Student: A tyrosine sits on a strand amid the binding site of our target, a bacterial DUF7336 domain-containing protein.

Target sequence: MSKVYLLEHYYDYGEESEHQEVRELGVYSTRELAEEARDRYATLPGFRDFPLDCFYISLYTLDEDAGWEEGFHIFWR

Starting minibinder: MSIMEVLEKLSIEELRAGIKIFKEFIERINEMTFEADEKGASDEELRYLTSMFMTLRAIARNLRRVLSEKKKSQ

Modelled complex:
Amino acid sequence: MSKVYLLEHYYDYGEESEHQEVRELGVYSTRELAEEARDRYATLPGFRDFPLDCFYISLYTLDEDAGWEEGFHIFWR
Amino acid sequence: MSIMEVLEKLSIEELRAGIKIFKEFIERINEMTFEADEKGASDEELRYLTSMFMTLRAIARNLRRVLSEKKKSQ
Repeated sequence: MSKVYLLEHYYDYGEESEHQEVRELGVYSTRELAEEARDRYATLPGFRDFPLDCFYISLYTLDEDAGWEEGFHIFWR
Repeated sequence: MSIMEVLEKLSIEELRAGIKIFKEFIERINEMTFEADEKGASDEELRYLTSMFMTLRAIARNLRRVLSEKKKSQ
């Protein structure tokens, strides 16, 4: 249906893994397109020296509110 | 009591463990979402899974934020 695939790259760091660097690389209409993009990014400077499992592909439905970051302070007061 | 107030009461060790557990849970939910989609899950079922995915990521982010603040206070 109205599904999109988000490609991200992230890496945890810090003594307690308390920091996370996240790069949002693209939003794709199919899983296959997201995988192709991952493979292209994996060859670029700044990505090629990281393990491939730093790339993440996740499925989202369109028009779905995420609601947690901004609403955290509003909803959980 | 807010979720942040609850998380702030946890020890560094509890926060660290929580981050690890939630990361694993998030990855599992993502896998389940793809599996459900491949098996023809309804839009309602998929939205439930994606909502859970986003909620778990929000909690993990808050755990990291609280842990980072506690480390600065040491």

How do they meet?

Tutor: That is target Tyr60, under the binder's third helix, which also reaches an acidic loop. The second helix runs along target residues Tyr56 to Leu59. All structures and outcomes here are computed, with no measured affinities behind them.

Student: Where does a variant with S2F, R16T, R61P and R64V land relative to the starting design, our incumbent?

Tutor: Binder Arg16 touches target Glu16, while Arg64 forms a salt bridge with Asp12 and lies against Glu18 and Gln20. Ser2 and Arg61 lack steady partners. The variant is predicted below the incumbent, with no reliable placement. Proline may disrupt the third helix, and losing arginines beside acidic residues may hurt too.

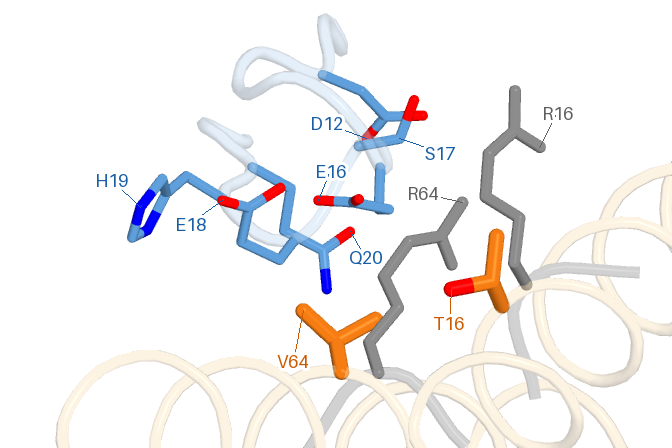
R64V and R16T near target Asp12, Glu16, Glu18 and Gln20, with old side chains gray, new ones orange and target residues blue. Here and below, any dashes link polar atoms that lie close in one sampled model; the text counts only contacts that most of the models share.

Student: Were the binder to carry D37P, how would it fare?

Tutor: Asp37, in the second helix, pairs with target Lys3 and touches Leu59. Likely worse, and no dependable bound structure emerges. Proline removes the charge and cannot donate a helical backbone hydrogen bond; either could matter.

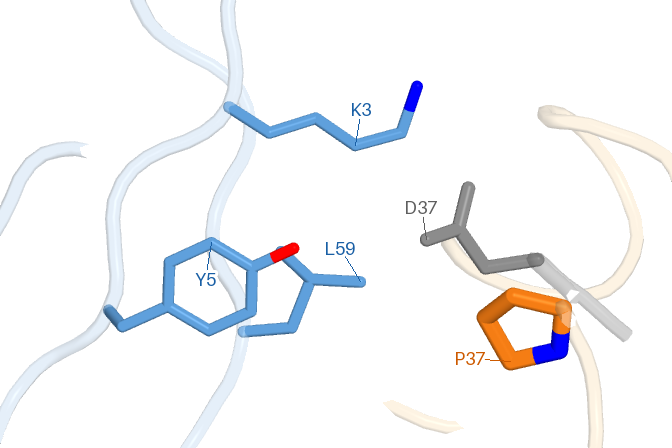
D37P beside target Lys3, Tyr5 and Leu59.

Student: Is S51A stronger, weaker or unchanged?

Tutor: Ser51, in the third helix, hydrogen-bonds through its backbone to target Glu64. Predicted binding is unchanged. Alanine has no steady contact, and binder Arg47 loses hydrogen bonds to target Thr61 and Leu62, so these bonds seem dispensable.

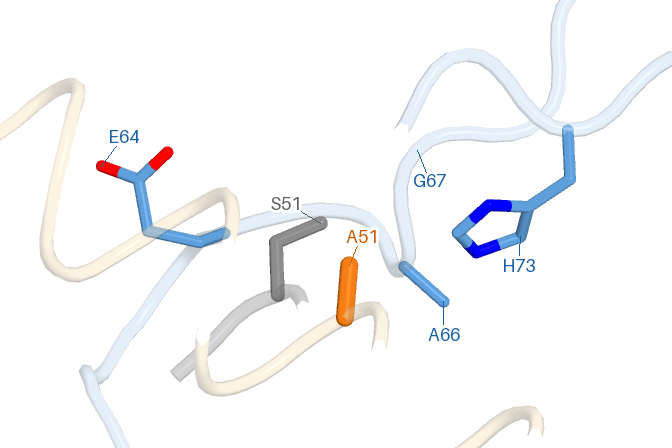
S51A with target Glu64, Ala66, Gly67 and His73.

Student: Where does the step combining K23H, F34M, R47E and K71R land?

Tutor: Binder Lys23 pairs with target Asp12, and Lys71 with Glu15 and Glu16. Phe34 covers target Tyr5, Arg31 and Ile57 through Leu59; Arg47 bonds to Thr61 and Leu62. On par, by prediction. His23 loses the salt bridge, Met34 keeps most neighbours, Glu47 meets target Met1, and Arg71 still pairs with the acidic loop. Binder Asp37 gains a hydrogen bond to target Tyr5, so gains may offset losses. Ties are not carried forward.

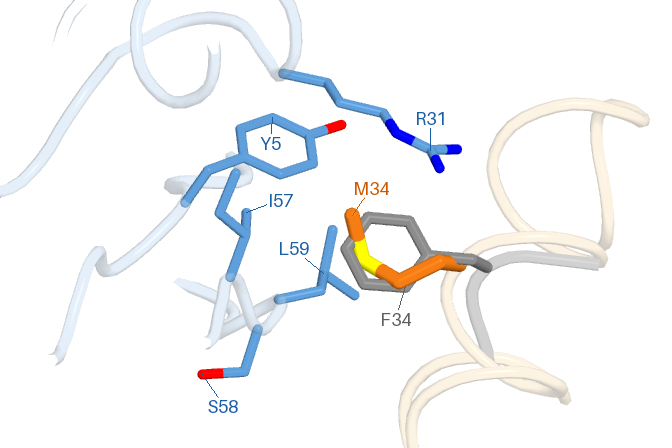
F34M among target Tyr5, Arg31 and Leu59.

Student: How would M4F, D43W, T50Y and S51H fare?

Tutor: Binder Met4 has no steady partner, Asp43 touches target Met1, Thr50 touches Leu59, and both Thr50 and Ser51 bond to target Glu64. Likely worse, with no trustworthy docking. Three larger side chains on the third helix may crowd the interface, but none is individually to blame on this evidence.

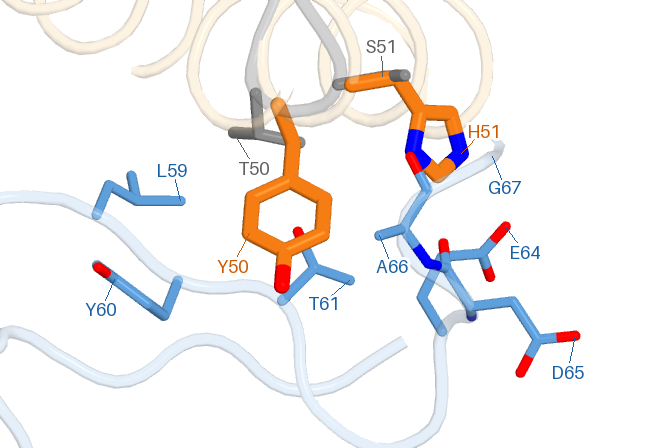
T50Y and S51H near target Leu59, Tyr60 and Glu64.

Student: Which bin takes M4I: stronger, weaker or no change?

Tutor: Met4, in the first helix, makes no lasting target contact. No change is predicted. Isoleucine makes none either, which probably explains the tie.

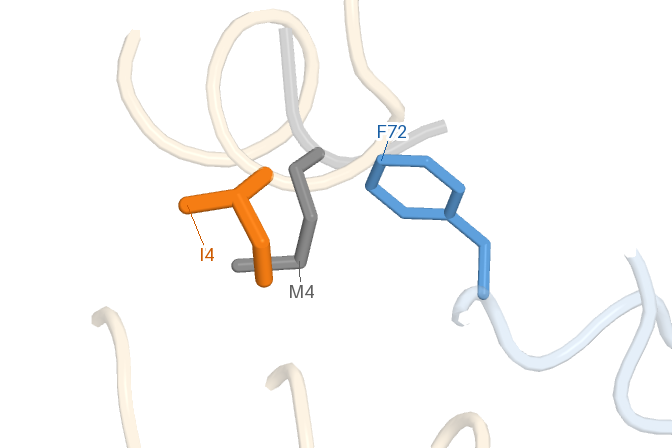
M4I with target Phe72.

Student: Where do K23E, D43E, A58G and N62S together land?

Tutor: Binder Lys23 pairs with target Asp12, Asp43 touches Met1, Ala58 touches Trp68, and Asn62 grazes Trp76. They are predicted level with the incumbent. Glu23 puts like charge near target Asp12, Glu43 keeps its neighbour, and Gly58 and Ser62 have no steady contacts. New interactions, including binder Thr55 against target Phe75, may compensate.

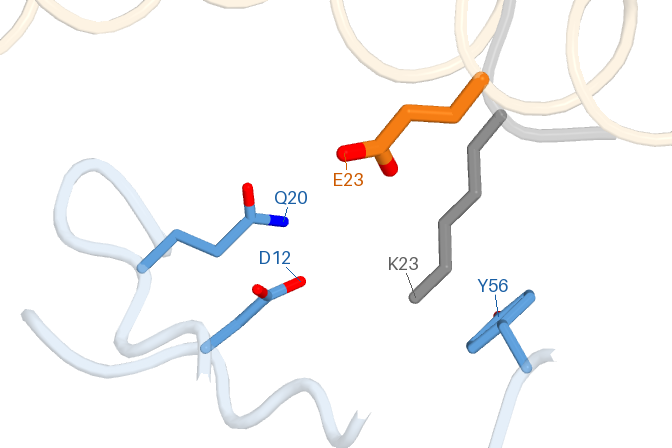
K23E near target Asp12, Gln20 and Tyr56.

Student: How would the binder fare with M54K?

Tutor: Met54, in the third helix, rests against target Tyr60, Glu64 and Ala66. Likely better, making this the incumbent. Lysine keeps the Tyr60 and Ala66 contacts, adding a salt bridge to Glu64 and a hydrogen bond to Asp65's backbone. Its carbon chain plausibly substitutes for methionine while its charged tip suits the acidic surroundings.

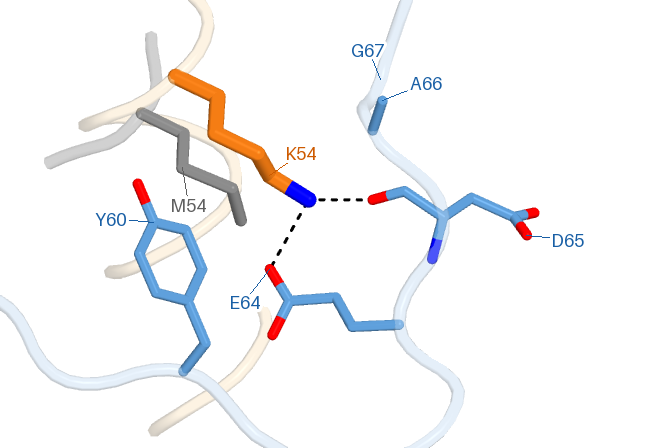
M54K beside target Tyr60, Glu64, Asp65 and Ala66.

Student: How would you sort F25R, T50I, F53Y and S68Y together?

Tutor: Binder Phe25 has no steady partner. Thr50 now touches target Tyr60 and bonds to Glu64, Phe53 lies on Ser58 and Tyr60, and Ser68 meets Glu18. A stronger binder is predicted, and all four mutations carry forward. Ile50 spans target Leu59 and Tyr60, Tyr53 keeps its neighbours, Tyr68 adds target His19, and Arg25 stays unengaged. Fuller packing may explain the gain, though no single mutation earns the credit.

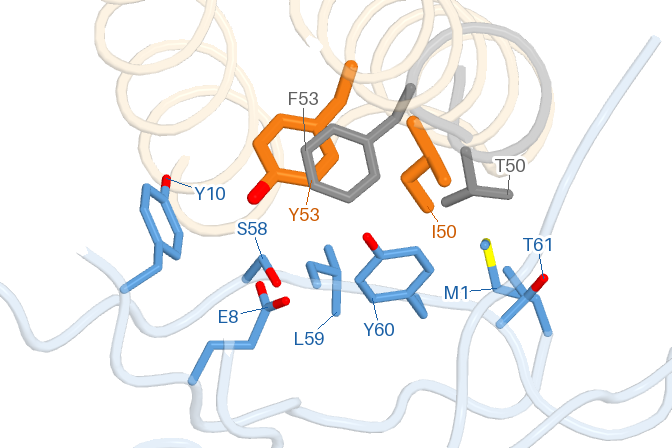
T50I and F53Y with target Ser58, Leu59 and Tyr60.

Student: Where does N30S land?

Tutor: Asn30, in the second helix, hydrogen-bonds to the backbone of target Ile57 and touches Ser58. Far below the incumbent, in the prediction. Serine only brushes Ile57 and is probably too short to make that bond to the strand.

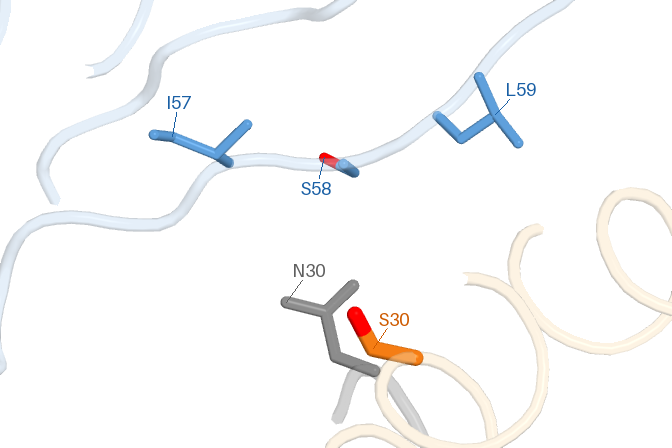
N30S beside target Ile57, Ser58 and Leu59.

Student: What if the binder carries F34Y, Y53D, R61V and K71R?

Tutor: Phe34 covers target Tyr5, Arg31 and Ile57 through Leu59, Tyr53 lies on Ser58 and Tyr60, Arg61 lacks a partner, and Lys71 pairs with Glu15 and Glu18. Likely far worse. Tyr34 retains only target Arg31, and Asp53 scarcely reaches Ser58. Val61 stays free, while Arg71 keeps the Glu15 bridge. Losing the ring against target Tyr60 is a plausible cause, but this step cannot isolate it.

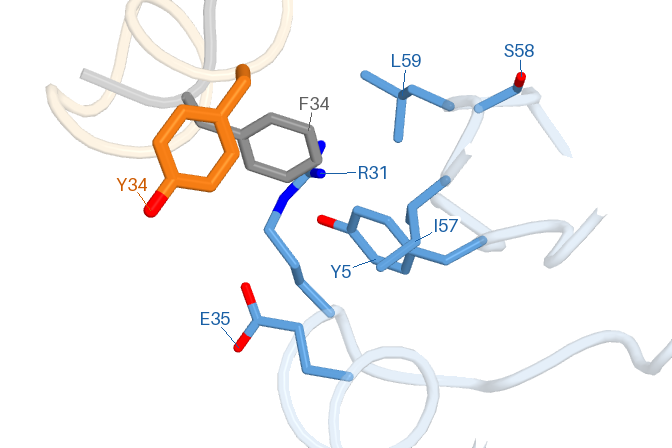
F34Y among target Tyr5, Arg31, Glu35 and Leu59.

Student: Is F34L alone stronger, weaker or unchanged?

Tutor: Phe34 starts on that same patch. Stronger, by prediction, so the incumbent now carries Leu34. Leucine touches only target Tyr5 and Arg31, but binder Glu27 and Asp37 gain hydrogen bonds to target Tyr56 and Tyr5, and binder Leu46 reaches target Leu59. A compact, branched side chain may let its neighbours settle better. Methionine's earlier tie came with other mutations, so it is no clean comparison.

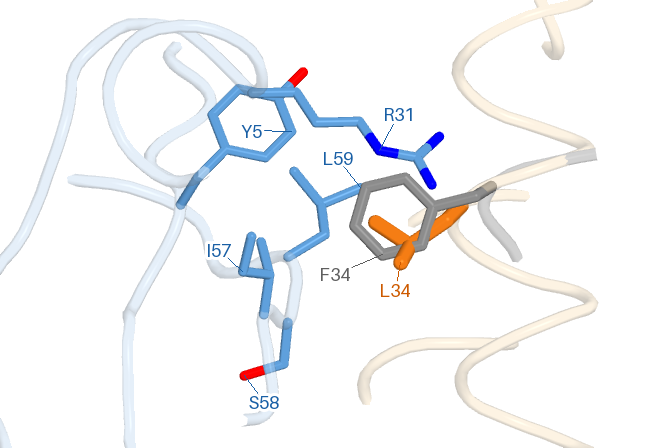
F34L among target Tyr5, Arg31 and Leu59.

Student: Where does R16K land?

Tutor: Arg16, in the second helix, leans on target Glu16 and forms a salt bridge with it. The prediction is a tie. Lysine preserves the bridge, suggesting either positive side chain serves.

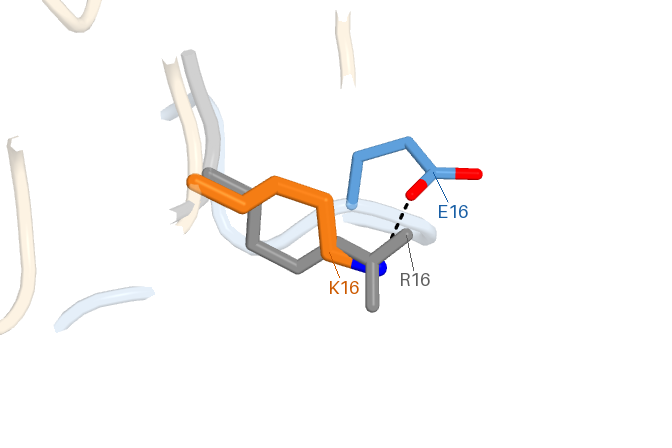
R16K with target Glu16.

Student: How would K54I, L67A, Y68W and K72A fare?

Tutor: In this incumbent, Lys54 touches only target Tyr60. Leu67 lies on target Glu16 and Glu18, Tyr68 on Glu18 and His19, and Lys72 has no steady partner. Likely on par. Ile54 meets target Tyr60 and Ala66, Trp68 keeps both neighbours, Ala67 skims Glu18, and Ala72 stays free. Lys54's salt bridge is already absent, perhaps making it easier to replace.

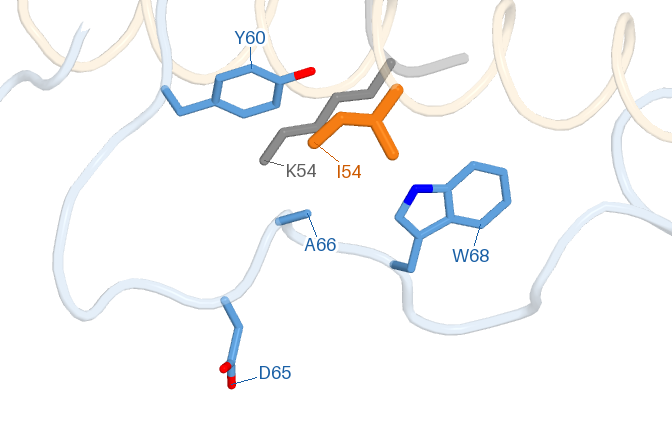
K54I near target Tyr60, Asp65, Ala66 and Trp68.

Student: Which bin takes S2D, D43V, I50L and R64Y?

Tutor: Binder Ser2 is unengaged, Asp43 bonds to target Met1's backbone, Ile50 spans Leu59 and Tyr60, and Arg64 pairs with Asp12. A weaker binder is predicted. Asp2 grazes target Phe75, Val43 loses the hydrogen bond, and Leu50 loses Leu59. Tyr64 hydrogen-bonds to target Asp12 and Gln20 but cannot form a salt bridge. Any of these losses could outweigh the added contacts.

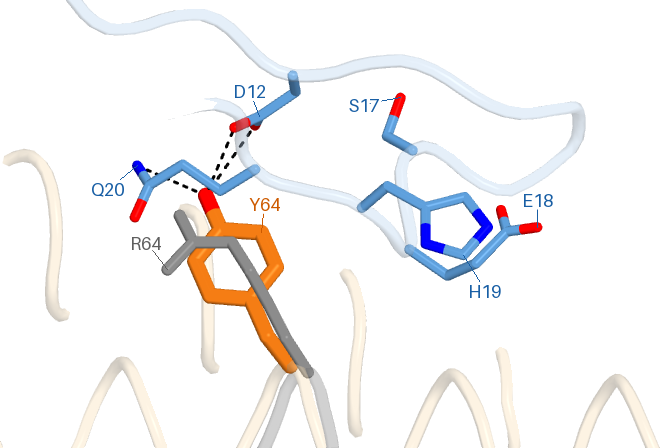
R64Y with target Asp12, Glu18, His19 and Gln20.

Student: Where does F22W land?

Tutor: Phe22, in the second helix, has no lasting target contact. Level with the incumbent, as modelled. Tryptophan just brushes target Phe75, apparently too lightly to matter.

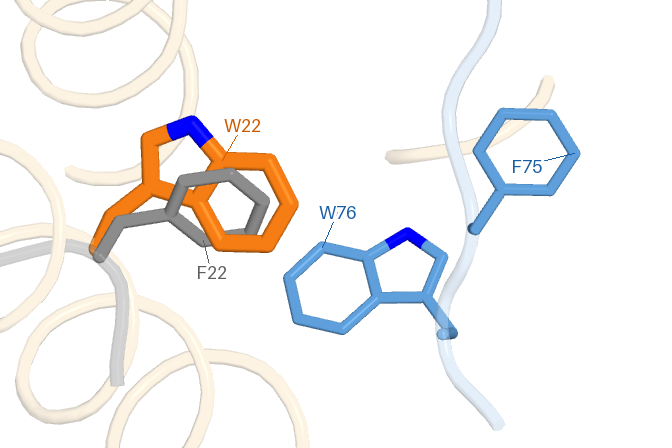
F22W near target Phe75 and Trp76.

Student: Which design comes out best?

Tutor: The one carrying F25R, F34L, T50I, F53Y, M54K and S68Y. It is predicted to bind far better than the start, with a confidently modelled interface.

Its sequence is: MSIMEVLEKLSIEELRAGIKIFKERIERINEMTLEADEKGASDEELRYLISMYKTLRAIARNLRRVLYEKKKSQ

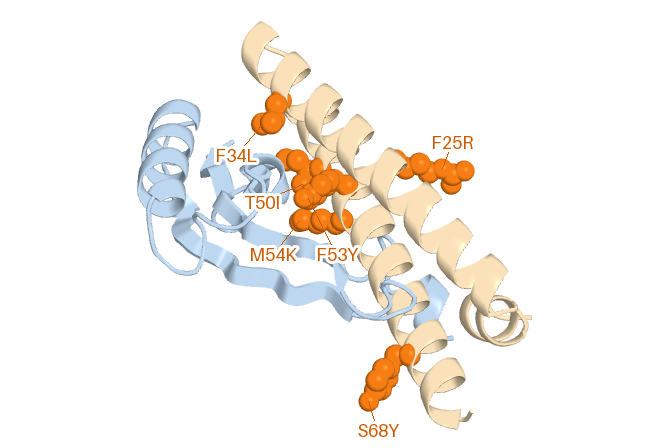
The final complex, with the target pale blue, the binder pale orange and side chains that differ from the start as orange spheres.

Student: What does this target want from a binder?

Tutor: Along the target's central contact strand, the predictions favor asparagine at binder position 30, reaching Ile57's backbone, and nearby they prefer leucine over phenylalanine at 34. Lysine beats methionine at 54, against target Tyr60, although isoleucine there ties within a later combination. Binder Ile50 and Tyr53 on the strand, and an aromatic at 68 against target His19, have support only from grouped mutations.

Around that core, the favored design matches charges: binder Asp37 with target Lys3, and binder Arg16, Arg57, Arg64 and Lys71 with target Glu16, Glu8, Asp12 and Glu15. The predictions argue against shortening Asn30 or putting proline in the contacting helices. Less certainly, they disfavor aspartate at 53, removing the charge at 64, and enlarging positions 43, 50 and 51 together.